Client: The target is a Pseudomonas pilin assembly protein: MNAKTLVASWIAEKQHYLHSLQTTPTSSAAARLRDLALPAEQQAQVLALLDCALSDQLYTLLLGLDGAASVGGLQHDFALYNEAGQALTGSGELEAEAYAQLHEAQA

The starting nanobody, numbered sequentially like the target, is: EVQLVESGGGLVQPGGSLTLSCAASGFTVSSYRMAWYRQAPGKKRELVAGVQTRGKTFYMDSVKGRFTISRDNAKNSVYLQMNSLRAEDTAVYYCAARNSDDPLEHYWGQGTLVTVSS

Folding the sequences together gives this model.
Amino acid sequence: MNAKTLVASWIAEKQHYLHSLQTTPTSSAAARLRDLALPAEQQAQVLALLDCALSDQLYTLLLGLDGAASVGGLQHDFALYNEAGQALTGSGELEAEAYAQLHEAQA
Amino acid sequence: EVQLVESGGGLVQPGGSLTLSCAASGFTVSSYRMAWYRQAPGKKRELVAGVQTRGKTFYMDSVKGRFTISRDNAKNSVYLQMNSLRAEDTAVYYCAARNSDDPLEHYWGQGTLVTVSS
Repeated sequence: MNAKTLVASWIAEKQHYLHSLQTTPTSSAAARLRDLALPAEQQAQVLALLDCALSDQLYTLLLGLDGAASVGGLQHDFALYNEAGQALTGSGELEAEAYAQLHEAQA
Repeated sequence: EVQLVESGGGLVQPGGSLTLSCAASGFTVSSYRMAWYRQAPGKKRELVAGVQTRGKTFYMDSVKGRFTISRDNAKNSVYLQMNSLRAEDTAVYYCAARNSDDPLEHYWGQGTLVTVSS
């Protein structure tokens, strides 16, 4: 696992979560969305907003791990390693991949 | 008003050197995470080098050992010294700033073109 595949897996997890809000009503958020009883178009708009908001949060947390952003008002030097003991943090690679995969305009 | 102005781009032969400058106004460079990005023709914009608010510098593998980022707090400026330039370094180079307390707030300069060609 490297920075590229780690960021891709977090984005895939976000997409899995957004899908589960529509199909598997076990979370508190899914229940609240159902309780709003929105027309289909408005529900689609809420899901698109959640997609954007979760992407913003993933971006912030990934930058925080790489020391490029404050998390909870604090800056830290985090150390994250893959199974082979290779560092995933501290080199700017997580920030580079977060930008490329979450904020790069189409190529 | 936050403003970033790059300068120092130009045409250079392979193996040559250039220094890019980024003059900042509207904020203090020591309070922001500063970086250089580049975009080559037909490619996505990519991170090149950065200096964190706390002073730690980092470089992507493609430029490590050849490029040096520095920050001059007195002049409110950031520099990229580029040595041993190669054709693949040809790109528009952008200065970028991010408030580490609001990381979604990104500021970009207009870019400066570096062409490495014989």

Consultant: All structures and binding effects here are model predictions, so experiments might show something different.

Client: What is your verdict on the first trial, threonine 53 to serine in the binder's CDR2: a help, a hindrance, or neither?

Consultant: Neither, by prediction. Thr53 only grazes target Gln75, while Ser53 hydrogen-bonds to it without evident benefit. The start remains the working design.

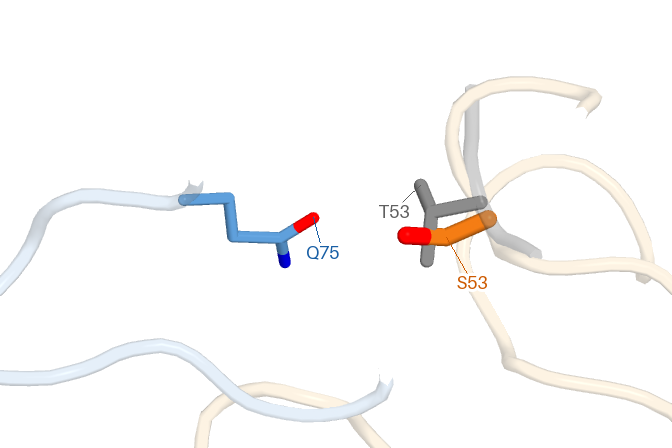
Threonine 53 to serine beside target Gln75, with the old side chain grey, the new orange and target residues blue. Dashes in these pictures mark polar contacts in a single prediction; only those that persist from model to model count as bonds in the text.

Client: Does serine 100 to histidine, in CDR3, reduce the binder's hold?

Consultant: No, the predicted hold is about the same. His100 keeps serine's backbone hydrogen bond with target Ser70 and adds packing and hydrogen bonds along the Gly67 to Ser70 loop and with Gln75. The extra contacts bring no advantage, so serine stays.

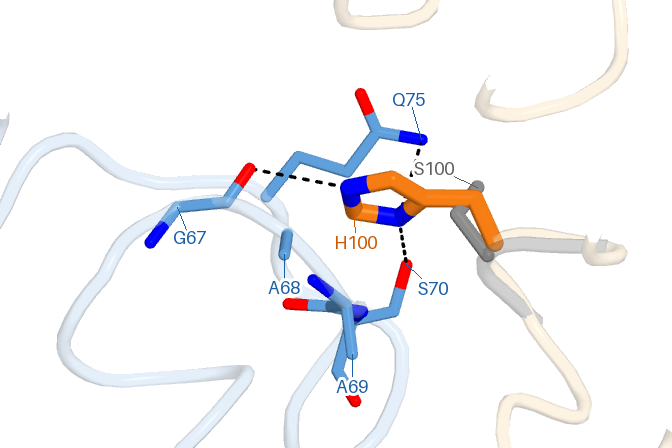
Serine 100 to histidine, with target Gly67 through Ser70 and Gln75.

Client: Is binding lost with proline 103 to tyrosine, also in CDR3?

Consultant: No, it is predicted to be preserved. Proline rests against target Thr60 and Ala69. Tyrosine keeps only Thr60, and binder Arg98 loses its salt bridge to target Glu95. The contacts don't explain why this is tolerated. Proline stays.

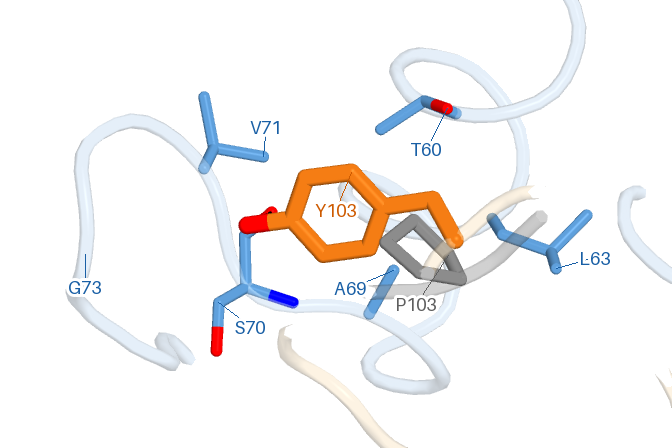
Proline 103 to tyrosine, with target Thr60, Leu63 and Ala69.

Client: Does histidine 106 to isoleucine, in CDR3, favour or disfavour binding?

Consultant: It favours predicted binding. Histidine touches and hydrogen-bonds to target Tyr59, whereas isoleucine lies against target Tyr99, and binder Leu104 now meets Tyr59. Binder Gln52 trades contact with target Ala68 for a hydrogen bond to Asp66's backbone, while binder Arg33 picks up Ala68. Nonpolar packing may suit these tyrosines better. The edit enters the working design.

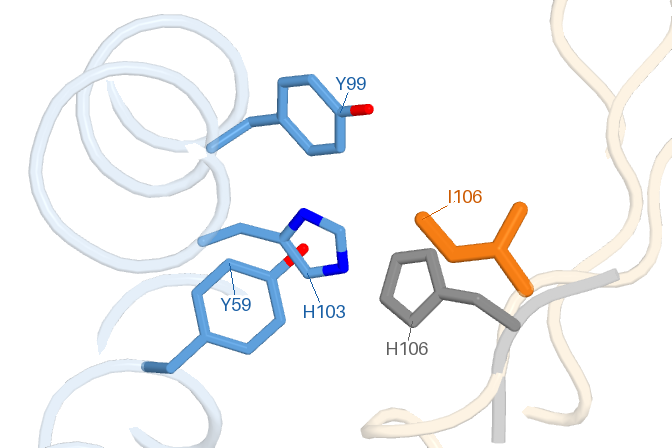
Histidine 106 to isoleucine, with target Tyr59, Tyr99 and His103.

Client: Rate the framework edit phenylalanine 58 to tryptophan: helps, hurts, or neutral?

Consultant: It hurts modelled binding. Both rings sit against target Ser91 and Gly92, but binder Met60 loses its contact with Gly92. The larger ring may crowd its neighbour, and phenylalanine is kept.

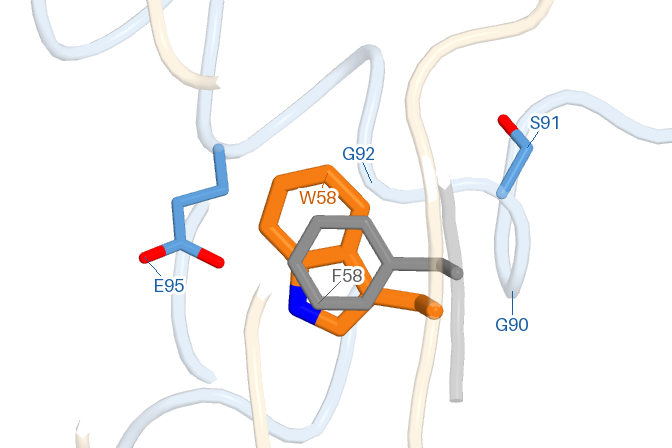
Phenylalanine 58 to tryptophan, with target Gly90, Ser91, Gly92 and Glu95.

Client: Is leucine 104 to asparagine, in CDR3, a help or a hindrance?

Consultant: A predicted hindrance. Asparagine retains leucine's contacts with target Asp56 and Tyr59, adding hydrogen bonds to the target's Thr60, His103 and Asp56 backbone. Binder Ser100 loses contact with target Ala69. The new bonds may not repay the cost of stripping water from an amide. Leucine stays.

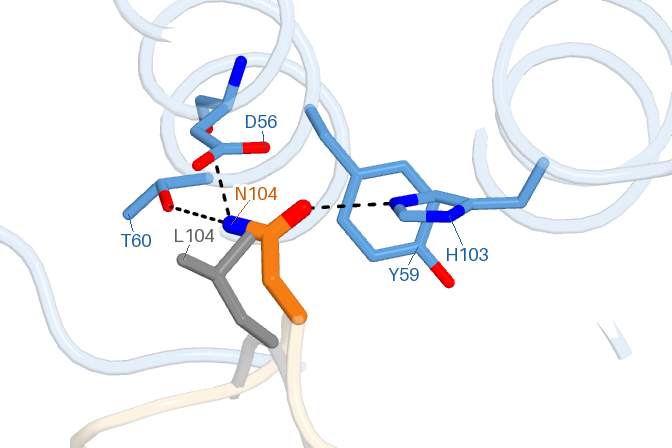
Leucine 104 to asparagine, with target Asp56, Tyr59, Thr60 and His103.

Client: Does glutamate 105 to valine loosen the hold?

Consultant: No, the computed hold is essentially unaffected. Neither residue at this CDR3 position touches the target consistently, though binder Arg54 gains contact with target Gln75. The working design is unchanged.

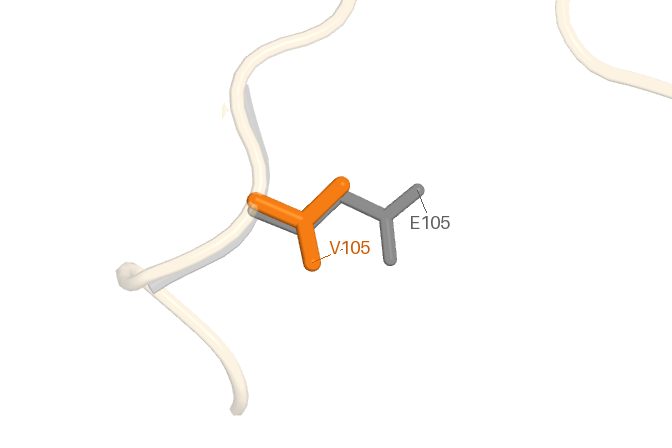
Glutamate 105 to valine, with no target residue near enough to draw.

Client: Is binding lost with serine 100 to tyrosine?

Consultant: No, it is expected to be preserved. In the working design, serine touches target Ala69 and hydrogen-bonds to Ser70 and Gln75. Tyrosine keeps only the backbone bond to Ser70 while lying against Ala68, Ala69 and Gln75. Packing may offset the lost bonds, but the edit is not retained.

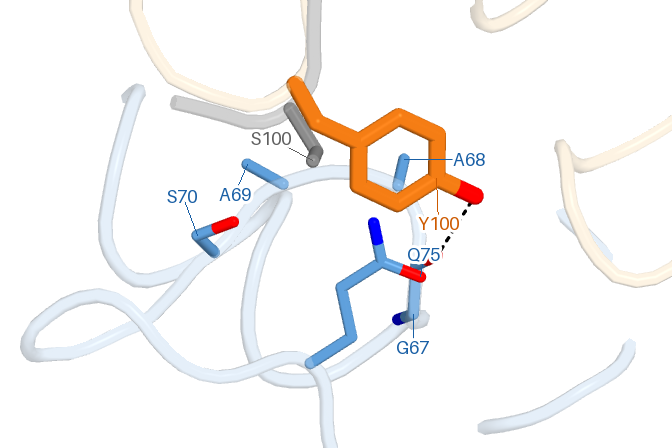
Serine 100 to tyrosine, with target Ala68, Ala69, Ser70 and Gln75.

Client: Comment on whether serine 100 to glutamine favours or disfavours binding.

Consultant: It does neither in the predictions. Glutamine also gives up serine's side-chain hydrogen bonds, keeps the backbone link to target Ser70, and touches Ala69 and Gln75. Binder Ile106 additionally reaches target His103. Serine remains.

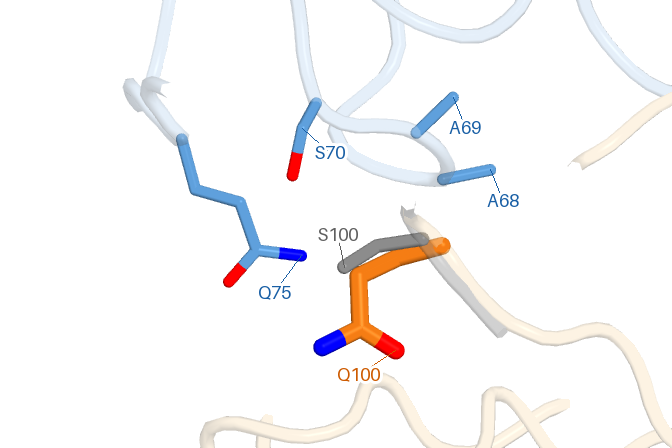
Serine 100 to glutamine, with target Ala69, Ser70 and Gln75.

Client: How does proline 103 to methionine rate?

Consultant: It hurts predicted binding. Methionine keeps contact with target Ala69 but loses Thr60. Binder Ser100 also parts from target Ala69, and binder Leu104 from target Tyr59, suggesting that CDR3 sits less snugly. The edit is dropped.

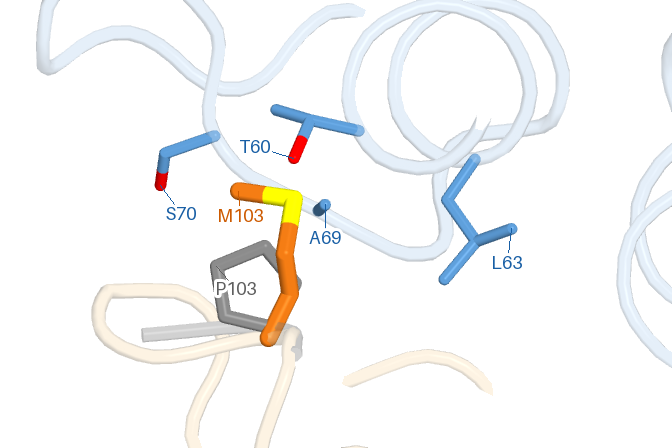
Proline 103 to methionine, with target Thr60, Leu63 and Ala69.

Client: And your verdict on proline 103 to leucine?

Consultant: A large hindrance, as modelled. Proline fits against target Thr60 and Ala69, but the leucine variant has no reliable bound arrangement, so its contacts cannot be described. Proline is kept.

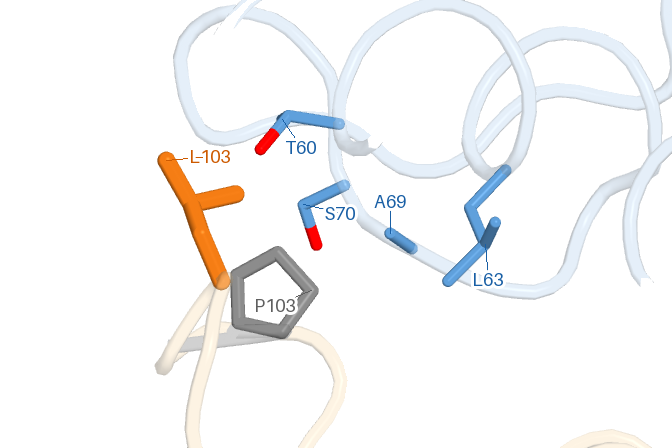
Proline 103 to leucine, with target Thr60, Leu63 and Ala69.

Client: Does leucine 104 to proline reduce the hold?

Consultant: Yes, the predicted hold is greatly reduced. Leucine lies against target Asp56 and Tyr59, while with proline the binder cannot be placed with confidence. Proline restricts the backbone and removes its amide hydrogen, which might distort CDR3. Leucine remains.

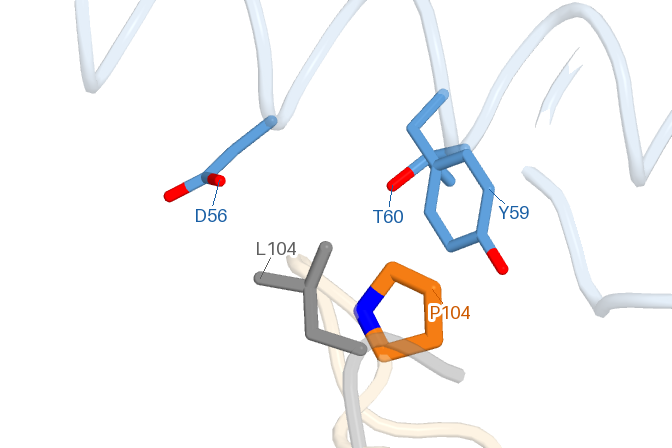
Leucine 104 to proline, with target Asp56, Tyr59 and Thr60.

Client: Is binding lost with proline 103 to phenylalanine?

Consultant: Yes, predicted binding declines sharply. No trustworthy complex shows what replaces proline's contacts with target Thr60 and Ala69. Bulk alone is a poor explanation, since tyrosine is tolerated in the starting design. That trial has His106 in the binder, so context may matter, but the difference is unexplained. Proline stays.

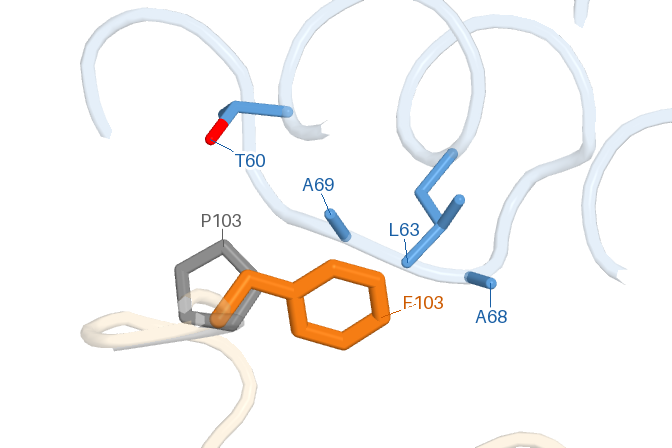
Proline 103 to phenylalanine, with target Thr60, Leu63, Ala68 and Ala69.

Client: Does serine 100 to alanine favour or disfavour binding?

Consultant: It favours computed binding. Alanine keeps the backbone bond to target Ser70 and touches Ala69 and Gln75, without serine's side-chain hydrogen bonds. Since histidine, tyrosine and glutamine only match serine, a methyl group may fit this loop at less cost in dehydration or lost flexibility. Alanine joins the working design.

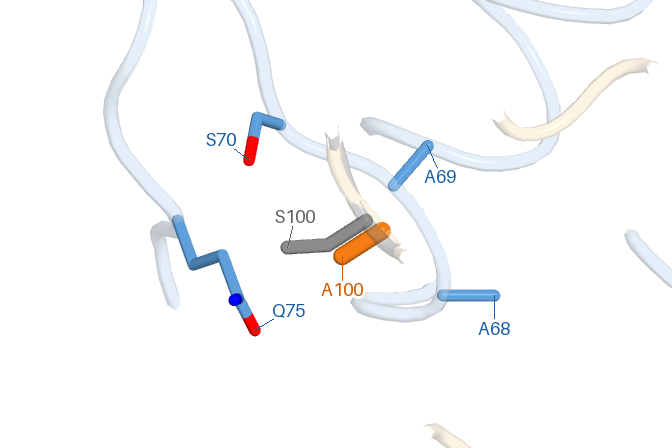
Serine 100 to alanine, with target Ala69, Ser70 and Gln75.

Client: Rate arginine 54 to tyrosine, in CDR2: helps, hurts, or neutral?

Consultant: It helps, by prediction. Arginine's salt bridge with target Asp77 becomes a hydrogen bond from tyrosine, and binder Lys56 takes over the charge pairing. This arrangement may suit Asp77 better, although binder Ile106 loses contact with target Tyr99. The edit is carried forward.

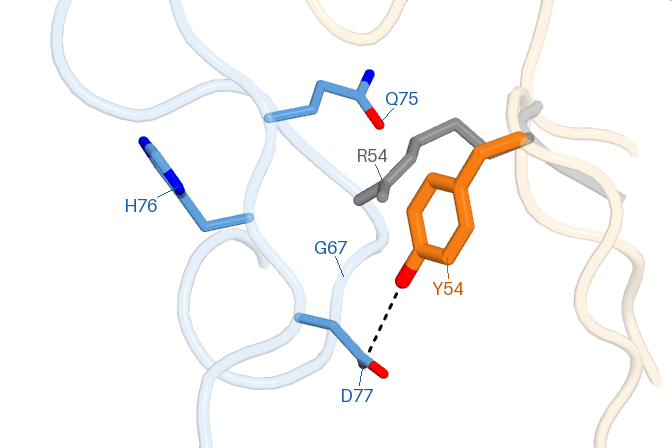
Arginine 54 to tyrosine, with target Gly67, Gln75, His76 and Asp77.

Client: Are arginine 98 to histidine and aspartate 101 to asparagine, together in CDR3, a help, a hindrance, or neither?

Consultant: A predicted help. Arg98 touches target Tyr59 and Leu63 and hydrogen-bonds to Tyr59, whereas His98 bonds to the backbone of target Ala68. Asn101 keeps aspartate's hydrogen bond to target Ser70, and binder Ile106 regains target Tyr99. Less charge may suit this uncharged stretch of the target, but neither edit can be credited alone. Both are kept.

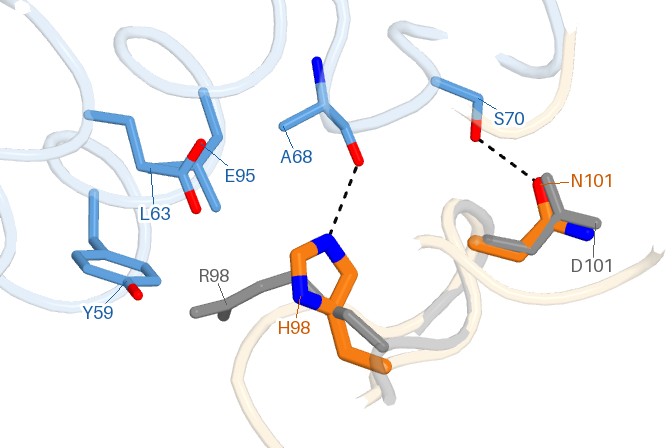
Arginine 98 to histidine and aspartate 101 to asparagine, with target Tyr59, Leu63, Ala68 and Ser70.

Client: Which design is best overall?

Consultant: The one carrying Tyr54, His98, Ala100, Asn101 and Ile106. Its interface is confidently modelled, and it is predicted to bind far better than the start: EVQLVESGGGLVQPGGSLTLSCAASGFTVSSYRMAWYRQAPGKKRELVAGVQTYGKTFYMDSVKGRFTISRDNAKNSVYLQMNSLRAEDTAVYYCAAHNANDPLEIYWGQGTLVTVSS

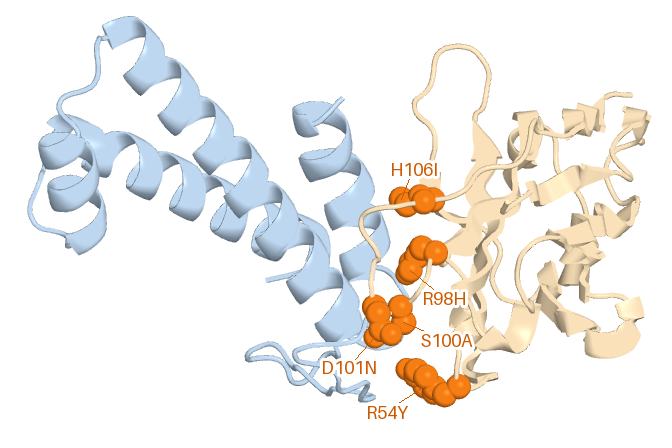
The whole final complex, with the target pale blue, the binder pale orange and side chains differing from the start as orange spheres.

Client: What does this target want from a binder?

Consultant: The predictions favour nonpolar side chains against its helices: binder Pro103 on target Thr60, Leu104 on Asp56 and Tyr59, and Ile106, Tyr37 and Trp108 around Tyr99. Along the target's Ala68 to Ser70 loop, they favour a small Ala100 held by a backbone hydrogen bond, with the polar pair His98 and Asn101.

In CDR2 they favour aromatic Tyr54, which ends up against target Gly67 and Gln75 while binder Lys56 pairs with Asp77. Binder Arg33 and Lys44 form salt bridges with target Glu95 and Glu104, though no trial tests them.

In the binder, the predictions argue against tryptophan at 58, asparagine or proline at 104, and methionine, leucine or phenylalanine at 103. Extra hydrogen bonds alone are no assurance of better predicted binding.